Reading the interface of a minibinder against a zinc-finger protein

The starting design is a 66-residue minibinder with three helices and two strands. It sits with its second strand paired against a strand of the target, a zinc-finger domain-containing protein from Alphaproteobacteria, and its second helix resting on the neighboring surface. Every structure and binding outcome here comes from prediction, not measurement.

Target sequence: MGGDGLDERVFATVENIVDHGGDAWWLHLSQCRACGQHWLIAQEERIFDEHFLRRLSVDEARRISVNAEWPVEFLSYERVLRTGHALRVRPCVFLEQLSPSLVWAAEDLRKERPDISVEEIALLLGATATQAKRLLAAASSKQGSWWQRTRDRLGW

Starting binder: RAALIREYIRQAREHISVSQDEDGDLVVFRPKSRSPAARRAADRFIRLLLSPSPEEDRRIVAIANQ

Computed backbone of the complex, before any changes:
């Protein structure tokens, strides 16, 4: 008797109402099916797999659903990475210095803001400046149609 | 009931890192590895945080950081 109720009270389900983002990060406006609480739920998809959860008021949820007024922390890939960086307890360590995911993340950052510095990319990716330079060089050498077409087919 | 929730959180913390902003409004967490156990822990942790109250969320995060 008691065990049957505990699992339902421990684990919630949500309905996704509005989606935003793309390949590098995504976010949903969601609503709990049991209590009606609105949530922003987001995930960084390139390298950290960080998940973000934020309670939303009814007014905040309406501004998102009616006016597309998403919180500023999630308006770009750079901002998603800065939000995660600001709140990380421990630094990340990457075993593979030039993994495709890291190259894609560096490329996404430079494409999104062309004047972003190597130092800023290094900070956001948890890398050294030397590693960030190599990631950008790898992105440039892979700029051929193959690399572009692969991302287009997988992402869109 | 409370003991089960604490045990789920203790299991999850072995596989995730979690933090919360100063206001407590935003929770950020990350799987510590790409293992299936870490992915299951992350998925389960999300559902624990989707609770009815901010006070419960704060307790969940506090236990996860013990």
């Amino acid at each position: 008797m008691g065990g049957d109720g505990l699992d339902e009270r421990v684990f919630a389900t949500v309905e996704n109402i509005v989606d935003h983002g793309g390949d590098a990060w995504w976010l949903h406006l969601s609503q709990c099916r049991a209590c009606g609480q609105h949530w922003l739920i987001a995930q960084e998809e390139r390298i950290f797999d960080e998940h973000f959860l934020r309670r939303l008021s009814v007014d905040e949820a309406r501004r998102i659903s009616v006016n597309a007024e998403w919180p500023v922390e999630f308006l770009s890939y750079e901002r998603v990475l800065r939000t995660g960086h600001a709140l990380r307890v421990r630094p990340c360590v990457f075993l593979e210095q030039l993994s495709p995911s890291l190259v894609w993340a560096a490329e996404d950052l430079r494409k999104e803001r062309p004047d972003i510095s190597v130092e800023e990319i290094a900070l956001l990716l948890g890398a050294t400046a030397t590693q960030a330079k190599r990631l950008l060089a790898a992105a440039s050498s892979k700029q051929g149609s193959w690399w572009q077409r692969t991302r287009d087919r997988l992402g869109w | 009931r409370a003991a089960l929730i604490r045990e789920y959180i203790r299991q999850a913390r072995e596989h995730i890192s979690v933090s919360q902003d100063e206001d407590g409004d935003l929770v950020v967490f990350r799987p510590k590895s790409r293992s299936p156990a870490a992915r299951r822990a992350a998925d389960r942790f999300i559902r624990l945080l989707l609770s009815p109250s901010p006070e419960e969320d704060r307790r969940i995060v506090a236990i996860a950081n013990q």

Binder V27 and F29 make backbone hydrogen bonds with target L53 and H51. Around this pairing, binder L26 and V28 lean on target L87, and binder R30 lies across target F48, E50 and C92. From the second helix, binder L50 meets target V14, W39 and L53, while binder S51, S53, P54 and D57 gather around target R55. Each mutant is made from the incumbent, the best design so far, and compared with it. Residues belong to the binder unless marked as the target's.

L26D brings a large predicted loss in affinity. The loop leucine rests on target L87, and with aspartate there the binder cannot be placed reliably. A short, charged side chain probably gives up its water at too high a cost beside this nonpolar surface.

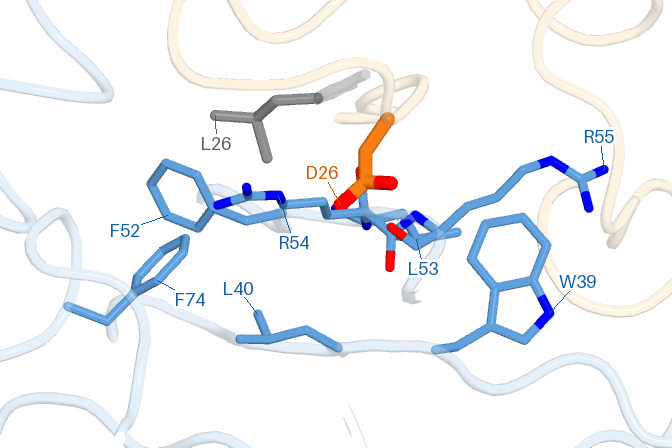
L26D is overlaid on the earlier pose near target F52, R54 and F74, with the old side chain gray, the new one orange and target residues blue. Here and below, any dashes link polar atoms that lie close in one sampled model; a bond that most other predictions lack is treated as absent in the text.

P31V+S51E, placed in the incumbent, shifts predicted binding unfavorably. Valine loses the proline's contact with target D49, and glutamate loses the serine's hydrogen bonds to target R55. The binder moves, with Y8 leaving target F11 and L26 reaching target R54 and F74. Either edit could be responsible.

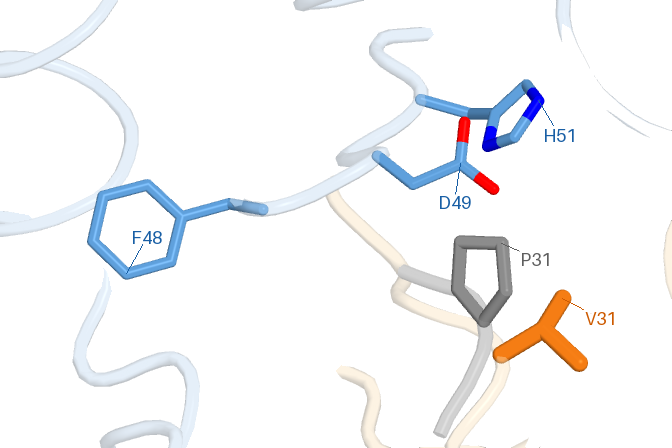
P31V is shown with target F48, D49 and H51.

The modeled complex suggests that L26A loosens binding. Alanine touches target R54 instead of target L87, and a new backbone bond from D25 to target R55 does not make up the difference. Since alanine adds no charge, position 26 seems to need nonpolar bulk as well.

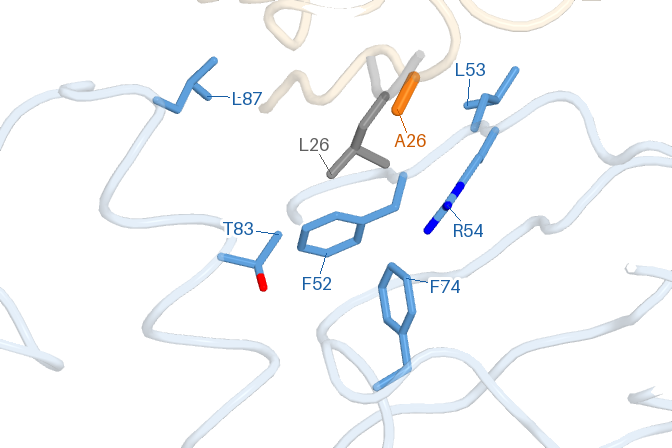
L26A is shown with target R54, F74 and L87.

By the model's reckoning, D25E+S53Q is a weaker binder than the incumbent. Either acid at position 25 only grazes the target. Q53 loses the backbone hydrogen bond to target R55, and S51 also gives up a bond to that arginine, which suggests a disturbed loop, although this pair alone cannot separate the edits.

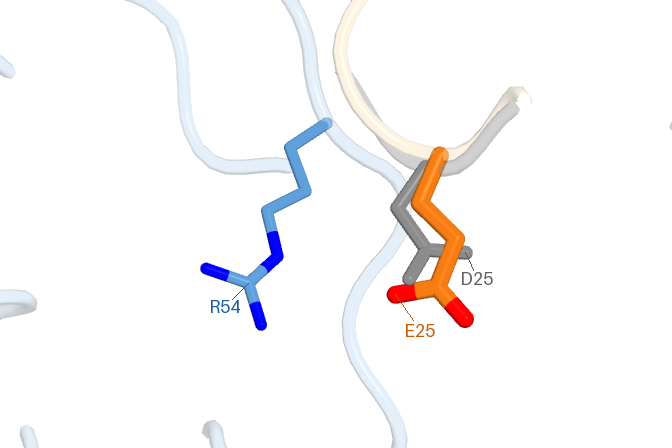
D25E is shown beside target R54.

The predicted interface after L26F+F29H is far less stable. No dependable arrangement replaces the one in which L26 meets target L87 and F29 lies on target H51 and L53. A bulkier ring at 26, a more polar ring at 29, or both could be the cause.

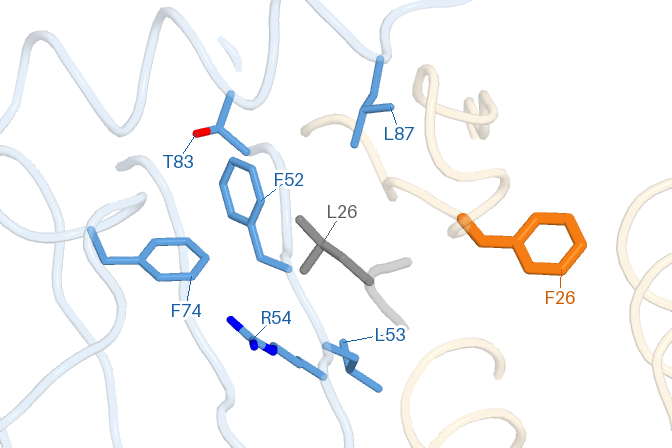
L26F is overlaid on the earlier pose near target F52, F74 and L87.

L50F gives a computed loss in affinity. Phenylalanine keeps the leucine's contacts with target V14, W39 and L53 and adds target I41. The contacts do not explain the loss, though the rigid ring may fit this patch less comfortably. Touching more residues need not make a better interface.

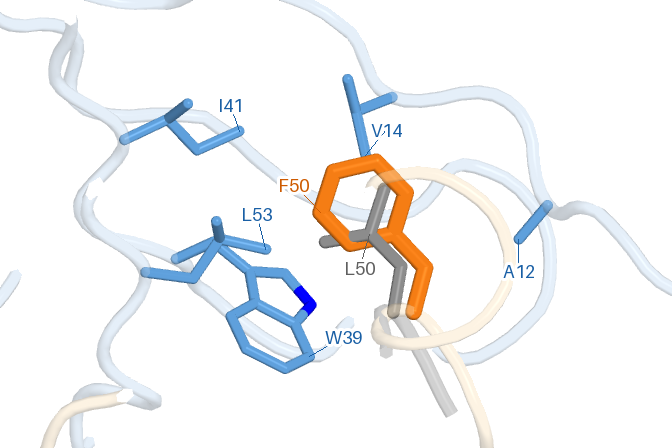
L50F is shown among target V14, W39, I41 and L53.

V28S leaves predicted binding about where it was, and is not kept. Serine stays against target F52, loses target L87 and gains a hydrogen bond to target E50. The polar gain may roughly offset the nonpolar loss.

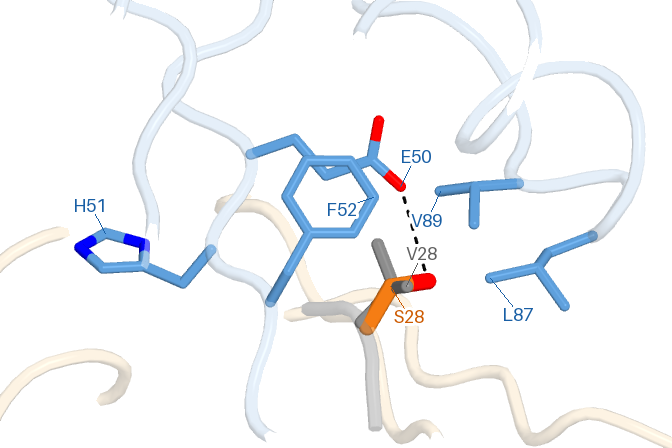
V28S is shown with target E50, F52 and L87.

The modeled complex suggests that R30G greatly loosens binding. Glycine removes the side chain that spans target F48, E50 and C92, and the binder has no reliable placement. That packing appears to outweigh any repulsion from nearby target R88, and glycine may also make the strand too flexible.

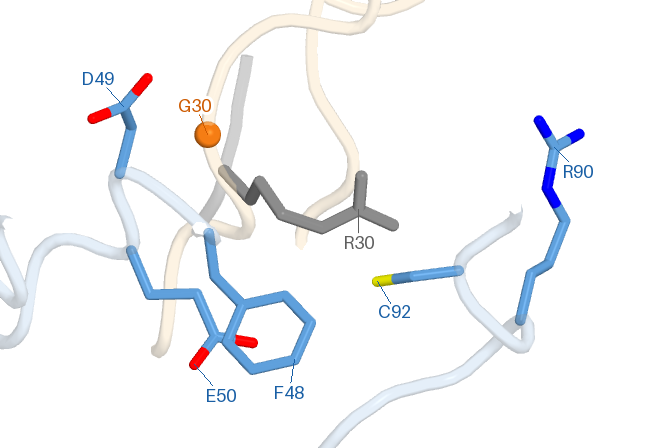
R30G is overlaid on the earlier pose near target F48, E50 and C92.

By the model's reckoning, D25E alone is about as good a binder as the incumbent, which stays. Like aspartate, glutamate only brushes target L53, R54 and R55. This points to S53Q as the likelier cause of the loss in D25E+S53Q.

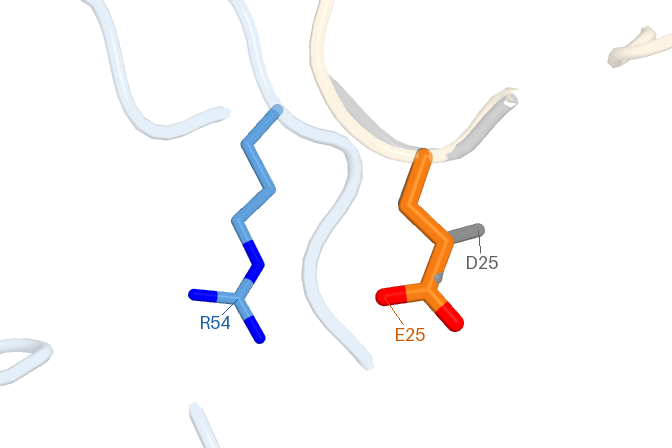
D25E is shown next to target R54.

The computed interface after R30V+S51E is far less stable. With no trustworthy pose, neither the packing of position 30 around target E50 nor the bonds from position 51 to target R55 can be followed. Both mutants containing S51E fare poorly, but neither isolates it.

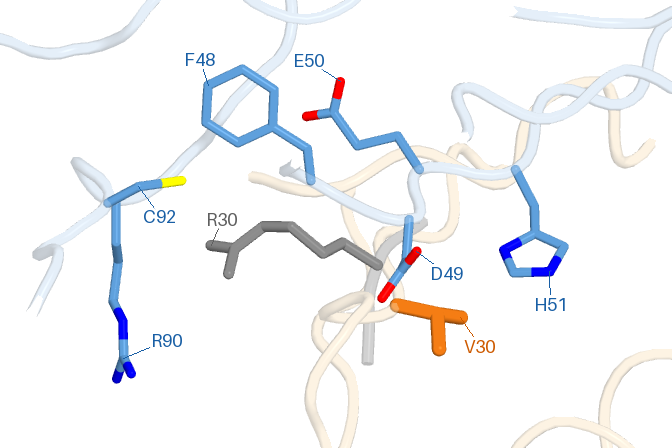
R30V is overlaid on the earlier pose near target F48, E50 and C92.

P52R brings a predicted gain in affinity and becomes the incumbent. The loop proline hardly reaches target C35 and R55. Arginine hydrogen-bonds to the backbone of target V10, while its own backbone bonds to target R55. Its reach and freer backbone plausibly allow these links, and the gain comes despite S19 losing its packing on target L87 and F29 on target L53.

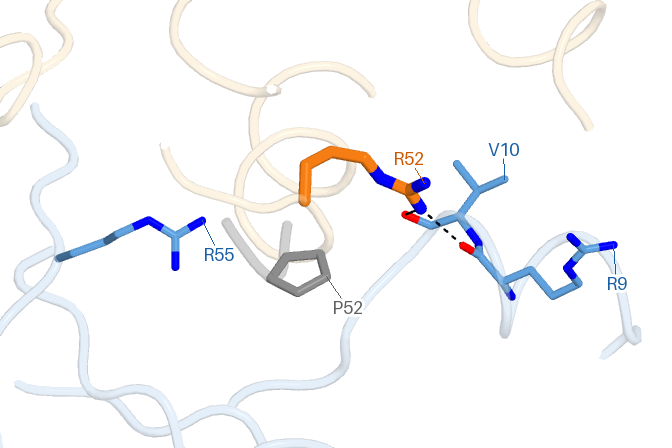
P52R is shown near target R9, V10 and R55, with the old binder overlaid on the new pose.

R30N, placed in this new incumbent, shifts predicted binding sharply for the worse. Here R30 forms a salt bridge with target E50 and lies against target R88, whereas the asparagine mutant finds no convincing placement. A short, neutral amide probably supplies neither the reach nor the charge.

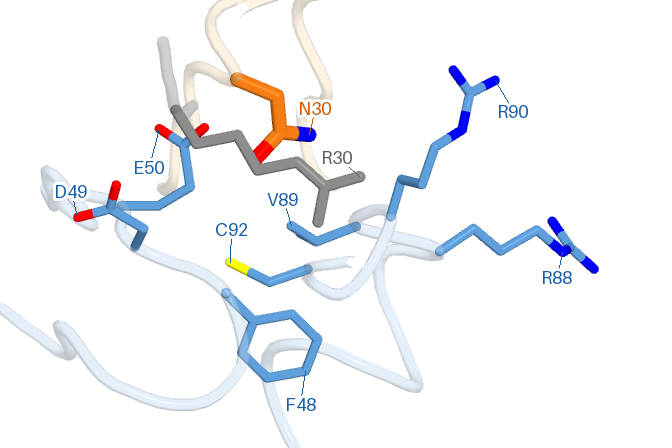
R30N is shown with target F48, E50 and R88.

The modeled complex suggests that L50Q greatly loosens binding. The incumbent's leucine contacts target W39 and L53, and glutamine retains only the tryptophan. Taken with L50F, this suggests a site that selects for both nonpolar character and shape.

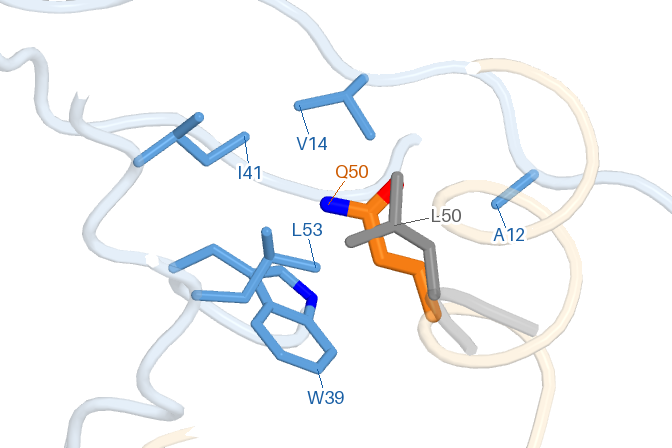
L50Q is shown among target V14, W39 and L53.

By the model's reckoning, D21E+F29V is a stronger binder, and both edits are carried forward. E21 still rests on target L87. V29 keeps the backbone bond to target H51 but gives up the ring's packing there. The gains lie elsewhere: L26 meets target F52, R34 bonds to the backbone of target R46, and R39 forms a salt bridge with target D49. The binder may be settling more favorably, but neither edit can take the credit alone.

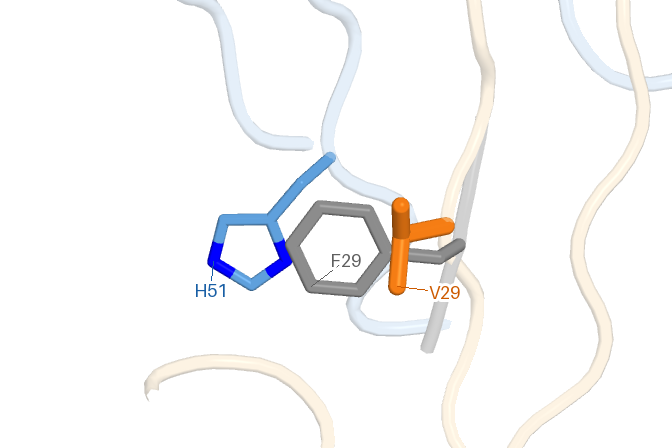
F29V is shown beside target H51.

The predicted interface after R44Y+I46Y is about as stable as before, so the incumbent stands. Y46 covers target H51 and L53 as isoleucine does, and position 44 exchanges a glancing contact with target F11 for one with target D7. The larger rings seem to be accommodated without adding anything useful.

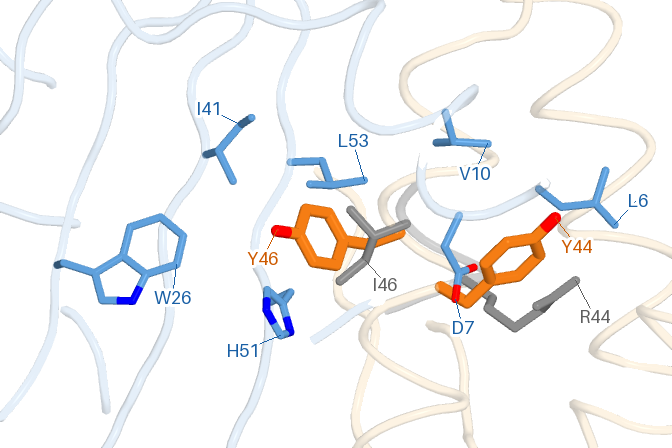
R44Y and I46Y are shown with target D7, H51 and L53.

V29M+S53P gives essentially no change in computed affinity and is set aside. Methionine keeps the backbone bond to target H51 and restores packing there, while L49 gains contact with target W39. Proline loses the backbone bond to target R55, and R34 loses its bond to target R46. These gains and losses may cancel.

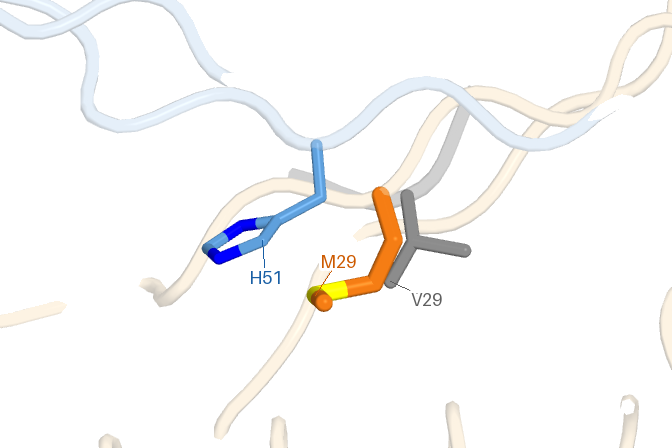
V29M is shown beside target H51.

R30Y shifts predicted binding very unfavorably. Tyrosine cannot replace the salt bridge to target E50, and the binder's position becomes uncertain. Size alone is apparently insufficient here, since every replacement tried lacks arginine's combination of length, flexibility and positive charge.

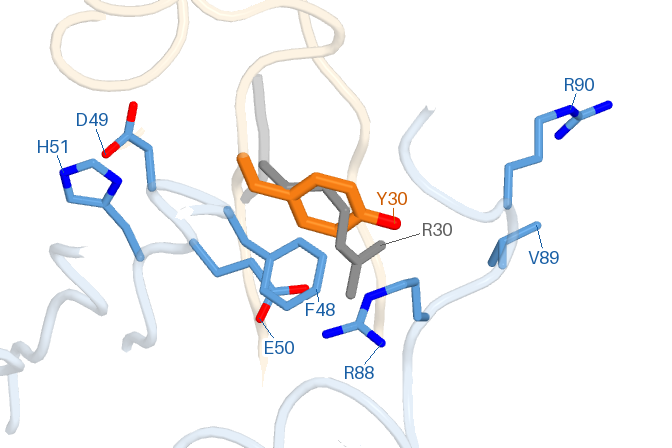
R30Y is overlaid on the earlier pose near target F48, E50 and R88.

The modeled complex suggests that S17E tightens binding, and this mutant becomes the incumbent. The serine, on the first strand, has no consistent partner. Glutamate forms a salt bridge with target R90 and a hydrogen bond to its backbone, and R44 also comes to rest on target L6. The longer, acidic side chain seems to put an idle position to work.

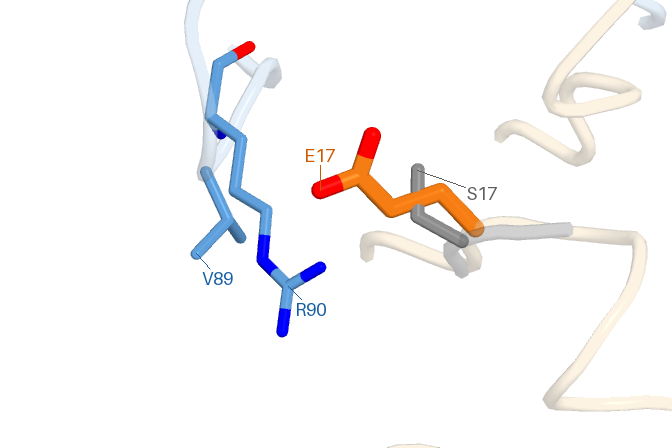
S17E is shown with target V89 and R90.

By the model's reckoning, L49V is a weaker binder than the incumbent. The leucine only skims target W39, L53 and R55, whereas valine sits against target L53. Nearby, S51 gains a bond to the backbone of target V10, but R47 and R34 lose bonds to the backbones of target A12 and R46. Valine's branching suits helices less well, so the cost may be indirect.

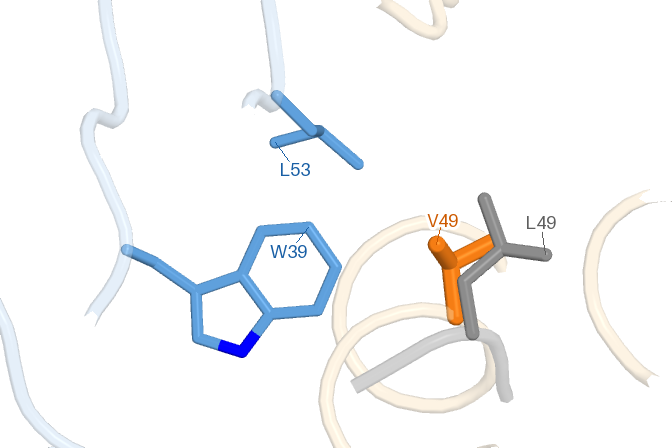
L49V is shown with target W39 and L53.

The best design overall is S17E+D21E+F29V+P52R. It is predicted to bind far better than the start, and its interface is modeled with confidence.

Final binder: RAALIREYIRQAREHIEVSQEEDGDLVVVRPKSRSPAARRAADRFIRLLLSRSPEEDRRIVAIANQ

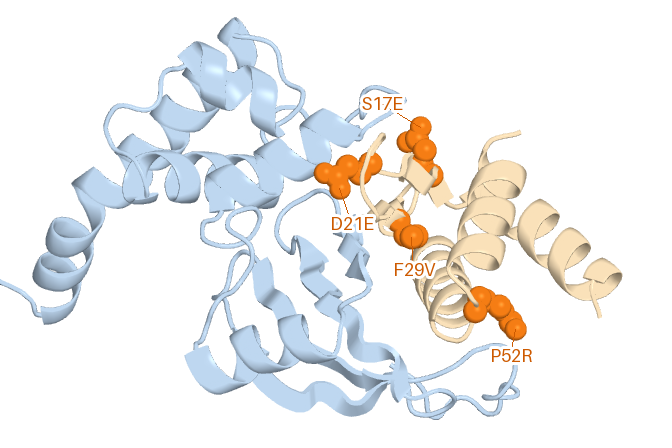
The final complex is shown with the target pale blue, the binder pale orange and the side chains that differ from the start as orange spheres.

Against this target, the predictions favor a strand whose positions 27 and 29 pair with the backbone of target L53 and H51, with no need for an aromatic ring at 29. They favor leucine at 26 against target F52, F74 and L87, leucine at 50 against target V14 and W39, and arginine at 30 opposite target E50. Around this core, they favor long polar side chains with partners in reach: glutamate at 17 for target R90, arginine at 52 for the backbone of target V10, and arginines at 34 and 39 near target D49. The preferred design also holds target F11 with Y8 and the second helix, and target R55 with the following loop and D57. What the predictions advise avoiding is an acidic or very small residue at 26, a polar or aromatic one at 50, valine at 49, and the loss of arginine at 30.